Client: The target is a bacterial limonene-1,2-epoxide hydrolase domain-containing protein: MAEPVEDPETIIREFCASWPERSVDRFLDFFTEDAVYHNMPLEPVTGKNGIREVLNLFLPAQEIEAEVVHLAARGNLVFTERIDRFRFGDKRVALPCAGVFEIRDGKIAAWRDYFDLATWQRQTA

The starting nanobody, numbered sequentially along its chain, is: EVQLVESGGGLVQAGGSLRLSCVASGITDDFYIMAWYRQPPGNERDWVATIFNDVTNYADSVKGRFTVSRDNAKNTLYLQMNSLEPEDTATYYCWDLLHSIWGQGTLVTVSS

Computed backbone of the complex, before any changes:
């Protein structure tokens, strides 16, 4: 008998809660092999190798947190409003972000994050 | 049109040092997201270091030995490699994530 598939909201709450572990392999376990990750100000990446390249920009931070402000799920879609928080030495980033997740077979098949890149630029200057 | 050209590779003995350069042309902004990657012979491409504006991060295998830096006046990204080991032998690539561009690579060979 197959294991029950967690609902999409639970999957995304667990994904966000995992950010402080700062584990690339743990993050990648949430994704399908062909997943598309798109930080909207940048180009999209496809597949776990492409996702790993983008994650190397952020996961080396000394502290990482996804503060989920609001979350709504409809079918396989999960919409989040978050504040993504990072610490790089003495610099702290608090980045407001809206994210859309598409879930397939209990994994993230698409992740689109909408945010203002200039806010990141100012906070890391 | 943005282009990246790596240089500074070569043959060096174990324990030696080498500095790689990645000259970017066609870039007009003050914000940058750039990285160094390397591909050992017959192996997959590996992440080495990232510079994200003024924040730097390194792979565990090179931490303490390699330093990334950027000279904005010259639009040049540097990788200073110290205490080189034969396992550092690879083609080194720079990557500009913001403009989605890779350089053509520069070969580093570390002999025992």
């Amino acid at each position: 008998m197959a294991e029950p598939v967690e609902d999409p909201e639970t999957i995304i709450r667990e994904f966000c809660a995992s950010w402080p572990e700062r584990s690339v392999d743990r993050f990648l376990d949430f994704f399908t092999e062909d997943a598309v990750y798109h930080n909207m100000p940048l180009e999209p990446v496809t597949g776990k190798n492409g996702i790993r390249e983008v994650l190397n920009l952020f996961l080396p931070a000394q502290e990482i947190e996804a503060e989920v402000v609001h979350l709504a799920a409809r079918g396989n879609l999960v919409f989040t409003e978050r504040i993504d928080r990072f610490r790089f030495g003495d610099k702290r980033v608090a980045l407001p972000c809206a994210g859309v997740f598409e879930i397939r077979d209990g994994k993230i098949a698409a992740w689109r994050d909408y945010f203002d890149l200039a806010t990141w630029q100012r906070q890391t200057a | 049109e943005v282009q990246l050209v790596e240089s500074g590779g070569g043959l060096v003995q174990a324990g030696g040092s080498l500095r790689l350069s990645c000259v970017a042309s066609g870039i007009t902004d003050d914000f940058y997201i750039m990285a160094w990657y390397r591909q050992p012979p017959g192996n997959e491409r590996d992440w080495v270091a990232t510079i994200f504006n003024d924040v730097t991060n390194y792979a565990d295998s090179v931490k303490g030995r390699f330093t990334v830096s950027r000279d904005n006046a010259k639009n040049t990204l540097y990788l200073q490699m110290n205490s080189l080991e034969p396992e550092d032998t690879a083609t080194y690539y720079c990557w500009d994530l913001l403009h989605s561009i890779w350089g053509q690579g520069t070969l580093v060979t570390v002999s025992s």

Consultant: All the structures and binding changes here come from computer predictions, not laboratory measurements.

Client: What does N53R+N57Y do in the nanobody's CDR2?

Consultant: Predicted binding is reduced. N53 originally hydrogen-bonds to target Q121 and T124, while N57 rests against target P60. The larger replacements may crowd these spots, but the variant cannot be placed reliably, so we keep the starting design.

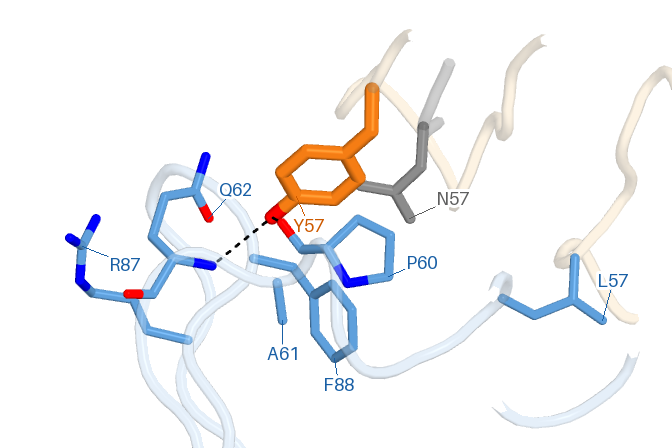
N57Y near target L57, P60 and F88, with the old side chain gray, the new one orange and target residues blue. Only one of the repeated predictions is pictured each time, with dashes for its possible hydrogen bonds; some don't hold up in repeat predictions, and the text doesn't count them.

Client: And D30E+F31L, in CDR1?

Consultant: Predicted binding is essentially unchanged, so the pair is not adopted. Position 30 hardly engages the target with either acid. Leucine at 31 keeps the contacts with target L117 and Q121 but loses W120, suggesting that a smaller hydrophobic group can partly stand in for the ring.

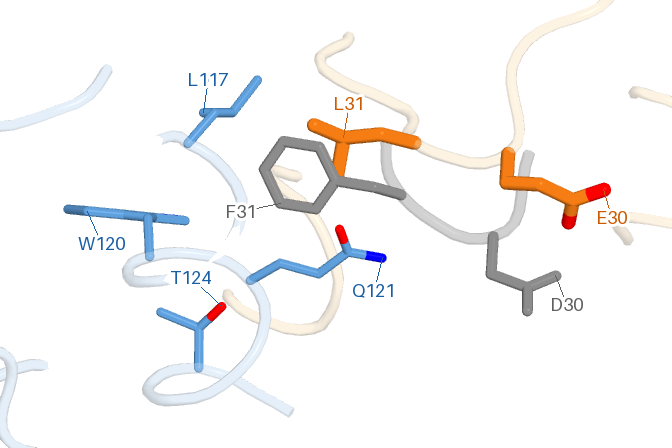
D30E+F31L beside target L117, W120 and Q121.

Client: What about T50W+V55W in CDR2?

Consultant: That is a much poorer predicted binder. T50 sits against target L57, and V55 against target F88. Tryptophans may be too bulky there, though no dependable model of the complex emerges to confirm it.

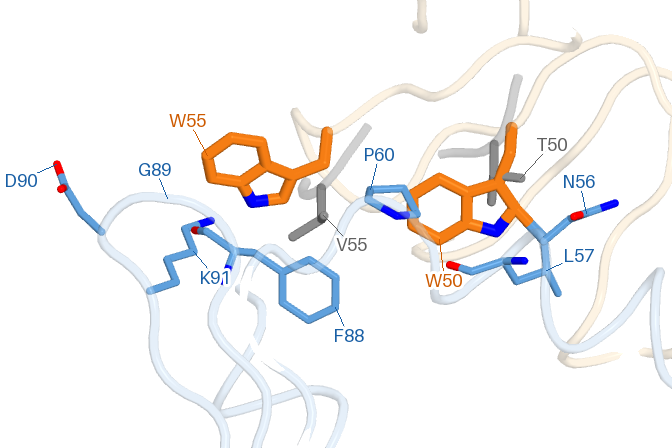
T50W+V55W near target L57, P60 and F88.

Client: How does F52K+D54S fare in the same loop?

Consultant: Predicted binding falls sharply. F52 lies against target W120, whereas D54 only grazes the target. Burying a charged lysine at that aromatic contact could be costly, but the variant's position is uncertain.

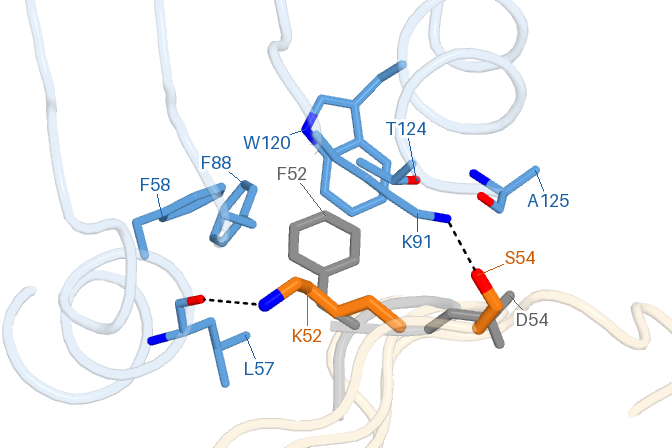
F52K+D54S near target F88, K91, W120 and T124.

Client: And F52Y with L98F in CDR3?

Consultant: F52Y+L98F is a poorer predicted binder. It adds a hydroxyl to the ring facing target W120 and enlarges a residue that only brushes target L42 and L117. Without a trustworthy arrangement, the cause stays open.

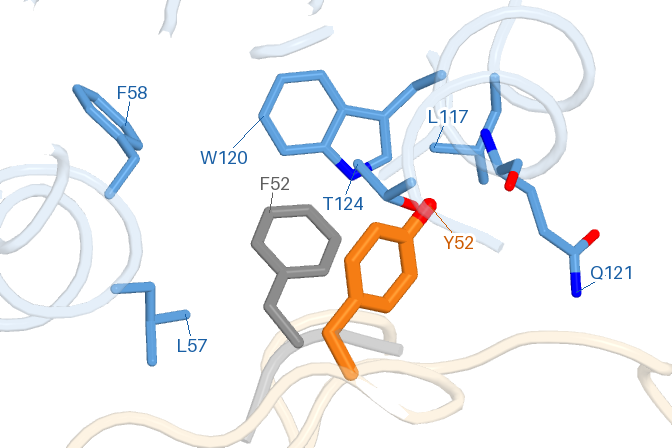
F52Y near target F58, L117 and W120.

Client: What happens with N53L+V55W+W95K+S100H, across CDR2 and CDR3?

Consultant: Predicted binding is greatly reduced, and the model settles on no clear placement. Leucine cannot make N53's side-chain hydrogen bonds, and the other substitutions alter contacts with target F88, E53 and E43. Lysine might seem a natural partner for target E53, but it replaces W95's broad contact surface. No single substitution can be blamed.

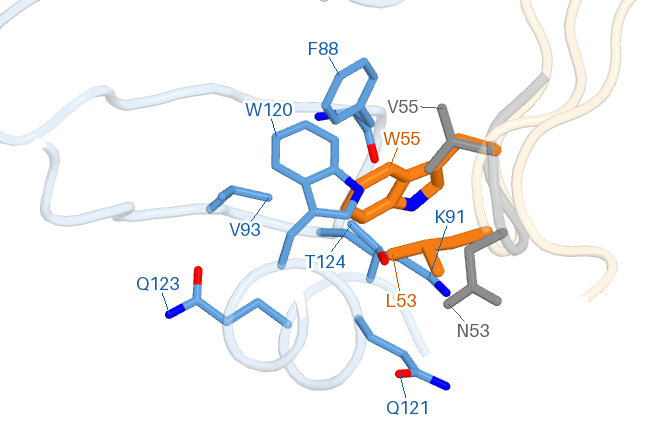
N53L+V55W, laid onto the earlier design's pose, near target F88, W120, Q121 and T124.

Client: What does L98V+S100N do in CDR3?

Consultant: It is a much better predicted binder and becomes the best design so far. Where L98 made only glancing contact, V98 nestles against target L42 and forms a backbone-to-backbone hydrogen bond with target E43. Position 100 trades its contact with E43 for a hydrogen bond to the target's P44 backbone. Binder A35 and Y37 also reach target L57. Together, the substitutions seem to seat CDR3 along an exposed stretch of target backbone.

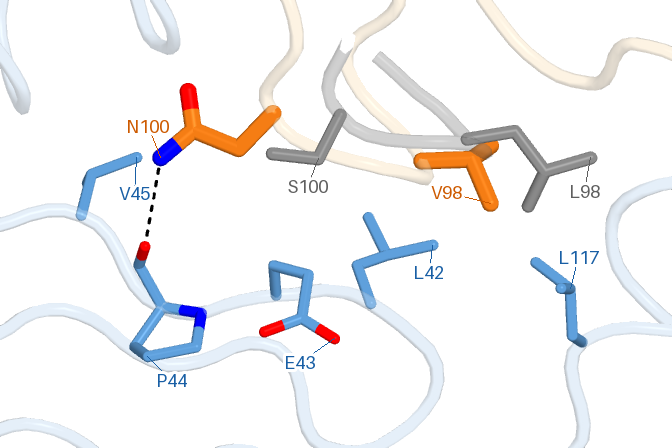
L98V+S100N beside target L42, E43 and P44.

Client: Building on that, what about Y32Q+N53S?

Consultant: Predicted binding is reduced. Neither residue at 32 holds a steady contact. The shorter serine at 53 touches target Q121 but loses the hydrogen bonds to Q121 and T124. Binder Y37 also loses a hydrogen bond to target E53, so the cost may be spread across the interface.

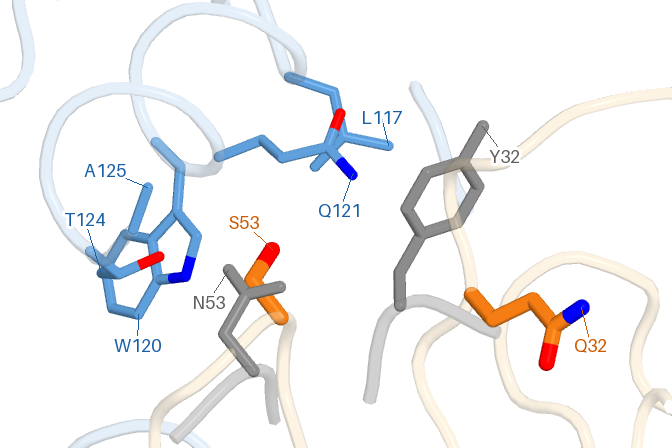
Y32Q+N53S near target Q121, T124 and A125.

Client: And I33V+N53D?

Consultant: This gives a far poorer predicted binder, with no reliable placement. Valine shortens the CDR1 side chain that touches target F58. Aspartate resembles asparagine in shape but lacks its side-chain hydrogen-bond donor, which could matter beside the target's Q121 backbone.

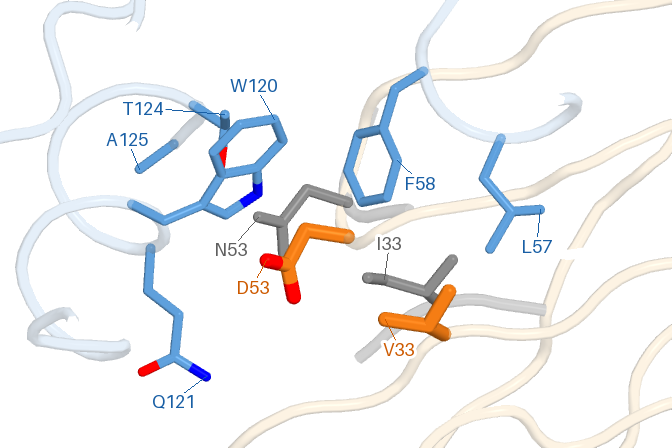
I33V+N53D near target F58, Q121 and T124.

Client: How about F52M+N53G+D54G+H99Y?

Consultant: Predicted binding is improved, and all these substitutions are carried forward. M52 keeps contact with target F88 and W120 and exchanges T124 for F58. G53 gives up the asparagine's hydrogen bonds, but G54 makes a backbone-to-backbone bond with target T124, which binder V55 now touches too. Position 99 still only skims target E43. Glycine's flexibility may let CDR2 fit more closely, though no substitution is isolated.

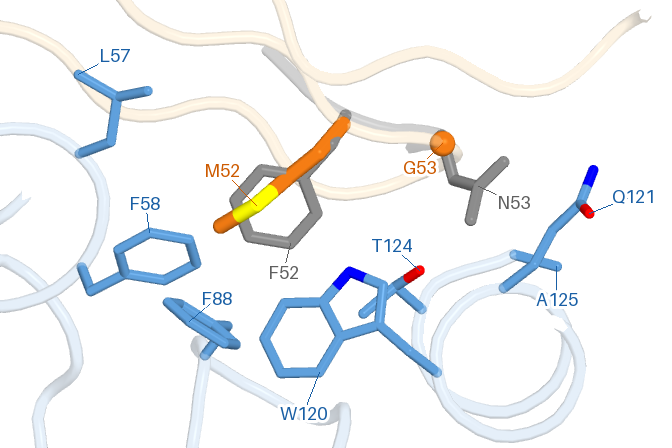
F52M+N53G near target F58, F88, W120 and T124.

Client: What comes of V55E+L97M?

Consultant: It is a poorer predicted binder. M97 touches the same target residues as leucine: L42, V54, L57 and F58. E55 forms a salt bridge with target K91, but valine's contacts with F88 and T124 disappear, as does binder G54's backbone bond. An exposed ion pair apparently does not repay those losses.

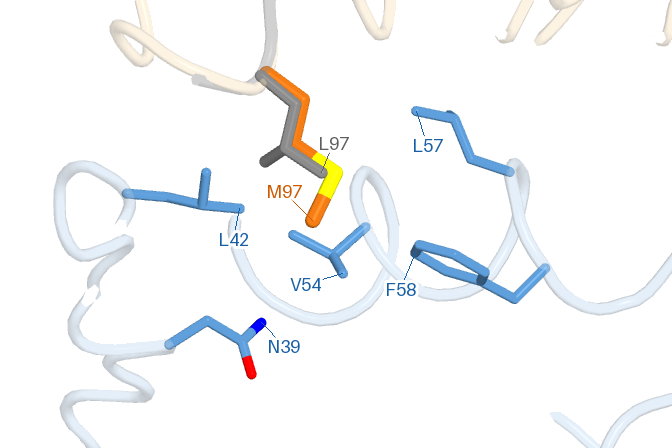
L97M among target L42, V54, L57 and F58.

Client: And F31Y+L97A?

Consultant: This is a better predicted binder, making it the best design so far. Y31 leaves target L117 but stays against W120 and Q121, and gains hydrogen bonds to W120 and T124. A97 gives up most of leucine's hydrophobic contact, while binder I33 now meets target L57. A ring with a hydrogen-bonding tip plausibly suits that partly polar helix, but alanine's share in the gain is unknown.

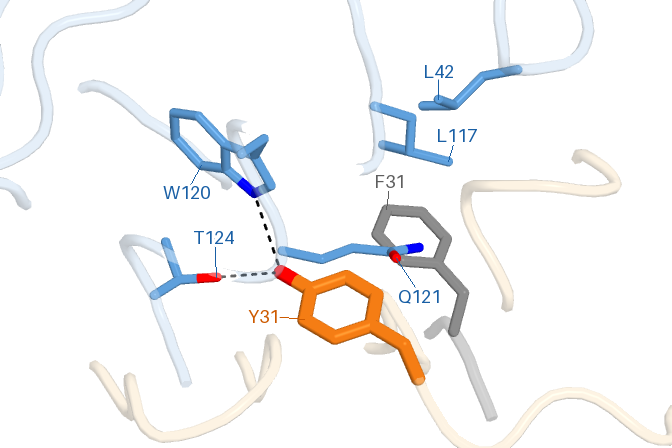
F31Y beside target W120, Q121 and T124.

Client: From there, what does G54S+A97P do?

Consultant: Predicted binding is reduced. S54 keeps the backbone bond and adds hydrogen bonds to target K91, T124 and A125, while P97 rests on target L57. However, binder Y31 loses its hold on target W120 and Q121, which may outweigh the additions.

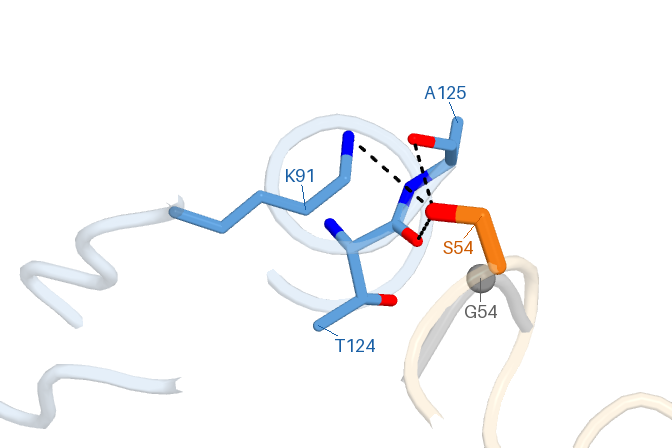
G54S beside target K91, T124 and A125.

Client: What about Y31D+W95F?

Consultant: Predicted binding drops steeply. D31 hydrogen-bonds to target Q121 but no longer reaches W120 or T124. In CDR3, F95 retains target L57 but loses tryptophan's contacts with target E53 and V54. Shrinking both aromatic residues probably weakens separate parts of the interface at once.

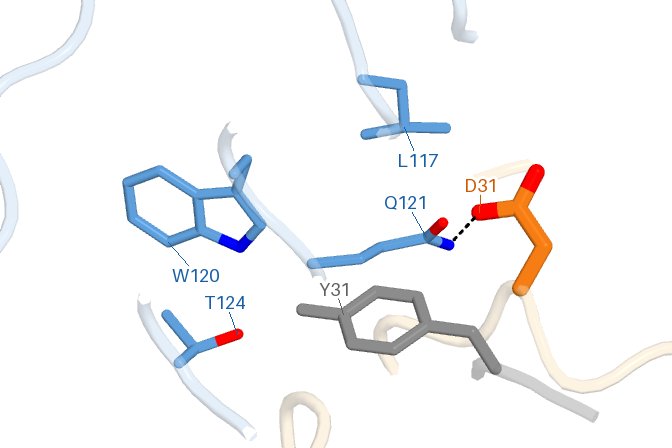
Y31D near target W120, Q121 and T124.

Client: And I33E+T50F?

Consultant: The result is a much poorer predicted binder, and the nanobody shifts on the target. F50 still touches target L57, but E33 leaves it for L42, L117 and a hydrogen bond to Q121. Binder Y31 loses its bonds to target W120 and T124. Added charge and bulk beside hydrophobic L57 may force the move.

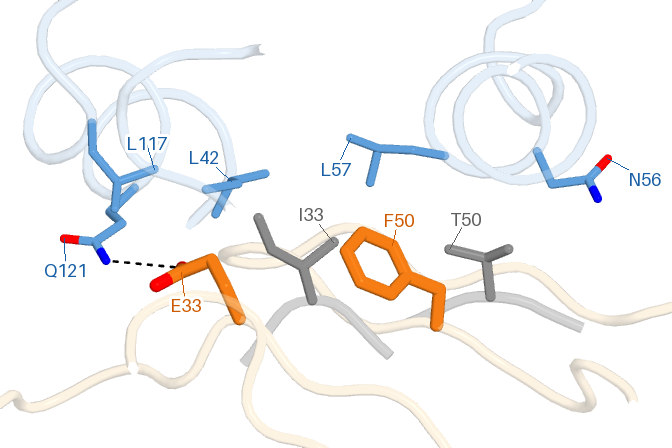
I33E+T50F near target L42, L57, L117 and Q121.

Client: How does Y99L+N100L fare?

Consultant: It is a poorer predicted binder. Position 99 remains marginal. L100 lies against target E43 and V45, but the hydrogen bond to P44 is gone, along with binder V98's backbone bond to E43. That target loop seems to reward hydrogen bonding over hydrophobic contact.

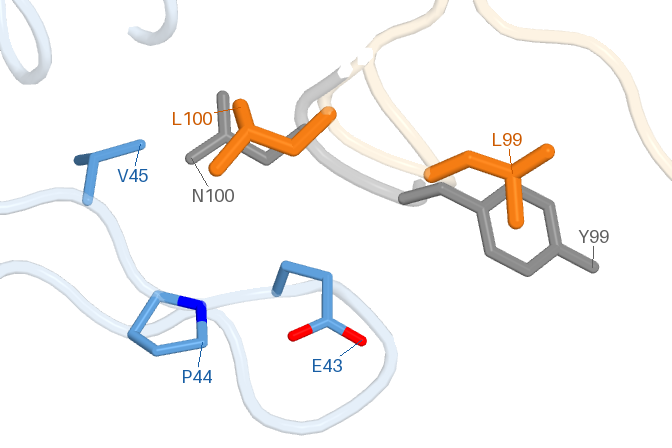
Y99L+N100L beside target E43, P44 and V45.

Client: What about Y31H+I33M+G54L+A97P?

Consultant: Predicted binding is reduced. H31 holds no lasting contact, although binder Y32 takes over at target W120, Q121 and T124. M33 moves from target L57 to L42, and P97 meets L57. L54 keeps its backbone bond and adds contact with target K91 and A125. The neighboring tyrosine may be an imperfect substitute, but these effects cannot be separated.

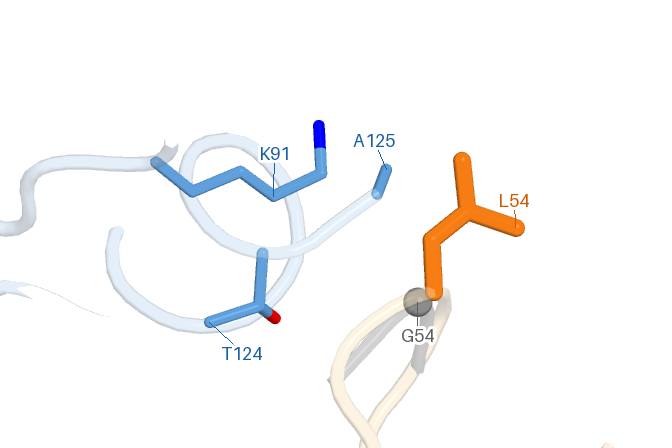
G54L near target K91, T124 and A125.

Client: And A97I+N100L?

Consultant: Predicted binding is greatly reduced, even though I97 restores contact with target L42, V54 and L57. As in the other N100L variant, the hydrogen bonds to the target's E43 and P44 backbone vanish. That recurring loss points to N100's importance, though the contacts do not explain why this drop is larger.

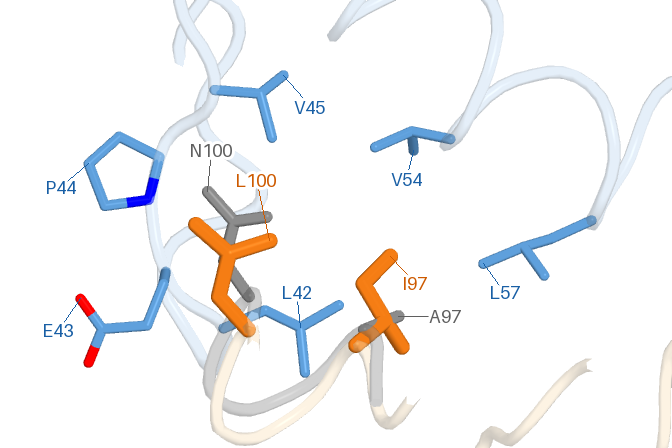
A97I+N100L near target L42, E43, P44 and L57.

Client: What does Y31S+G54T do?

Consultant: It gives a poorer predicted binder. T54 keeps the backbone bond and adds hydrogen bonds to the backbone of target T124 and A125. S31, however, makes no stable contact, so the likely cost is losing tyrosine's ring and reach.

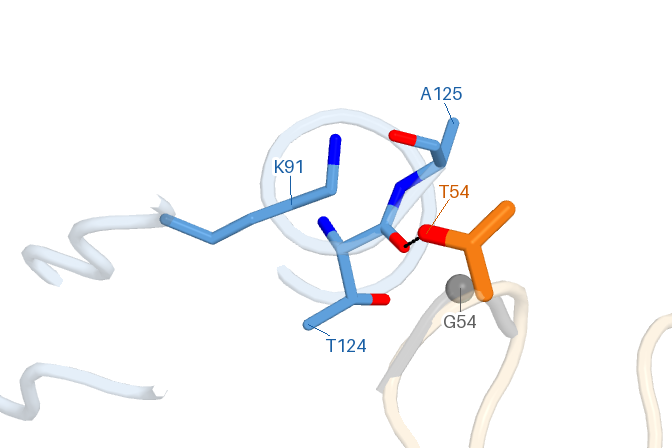
G54T beside target K91, T124 and A125.

Client: Which design comes out best overall?

Consultant: The one from the F31Y+L97A step, which also carries L98V+S100N and F52M+N53G+D54G+H99Y. It is a far better predicted binder than the start, with a confidently modelled interface: EVQLVESGGGLVQAGGSLRLSCVASGITDDYYIMAWYRQPPGNERDWVATIMGGVTNYADSVKGRFTVSRDNAKNTLYLQMNSLEPEDTATYYCWDAVYNIWGQGTLVTVSS

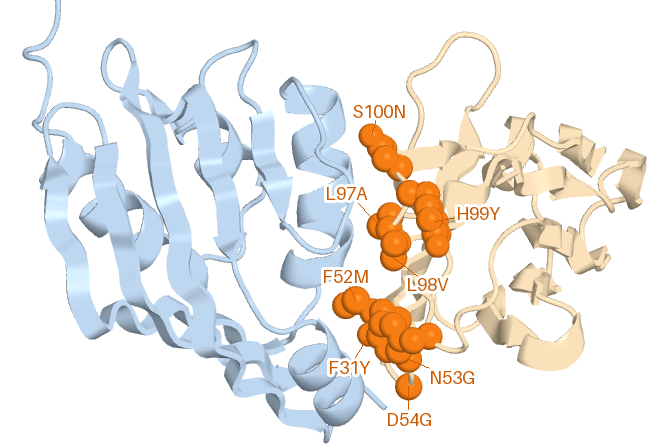
The whole final complex, with the target pale blue, the binder pale orange and side chains that differ from the start as orange spheres.

Client: So what does this target want from a binder?

Consultant: At the target helix bearing W120, Q121 and T124, the predictions favor tyrosine at binder position 31, offering both a ring and hydrogen bonds. In CDR2, they favor hydrophobic M52 and V55 against target F88, with glycines at 53 and 54 and a backbone bond to target T124.

Around target L57, they favor modest, uncharged side chains at binder positions 33 and 50, and the broad ring of W95. Alanine suffices at 97. Framework residues Y37, W47 and W102 support contact with target E53, N56 and P60. Along the target's E43 and P44, the preference is for backbone hydrogen bonds from binder V98 and N100.

The predictions disfavor variants with large aromatics at 50 or 55, charges at 33, 52 or 55, small polar residues at 31, or leucine at 100. Because substitutions come in groups, these preferences are inferences, but new contacts repeatedly fail to improve predicted binding when the hydrogen bonds of Y31, G54 or CDR3 are lost.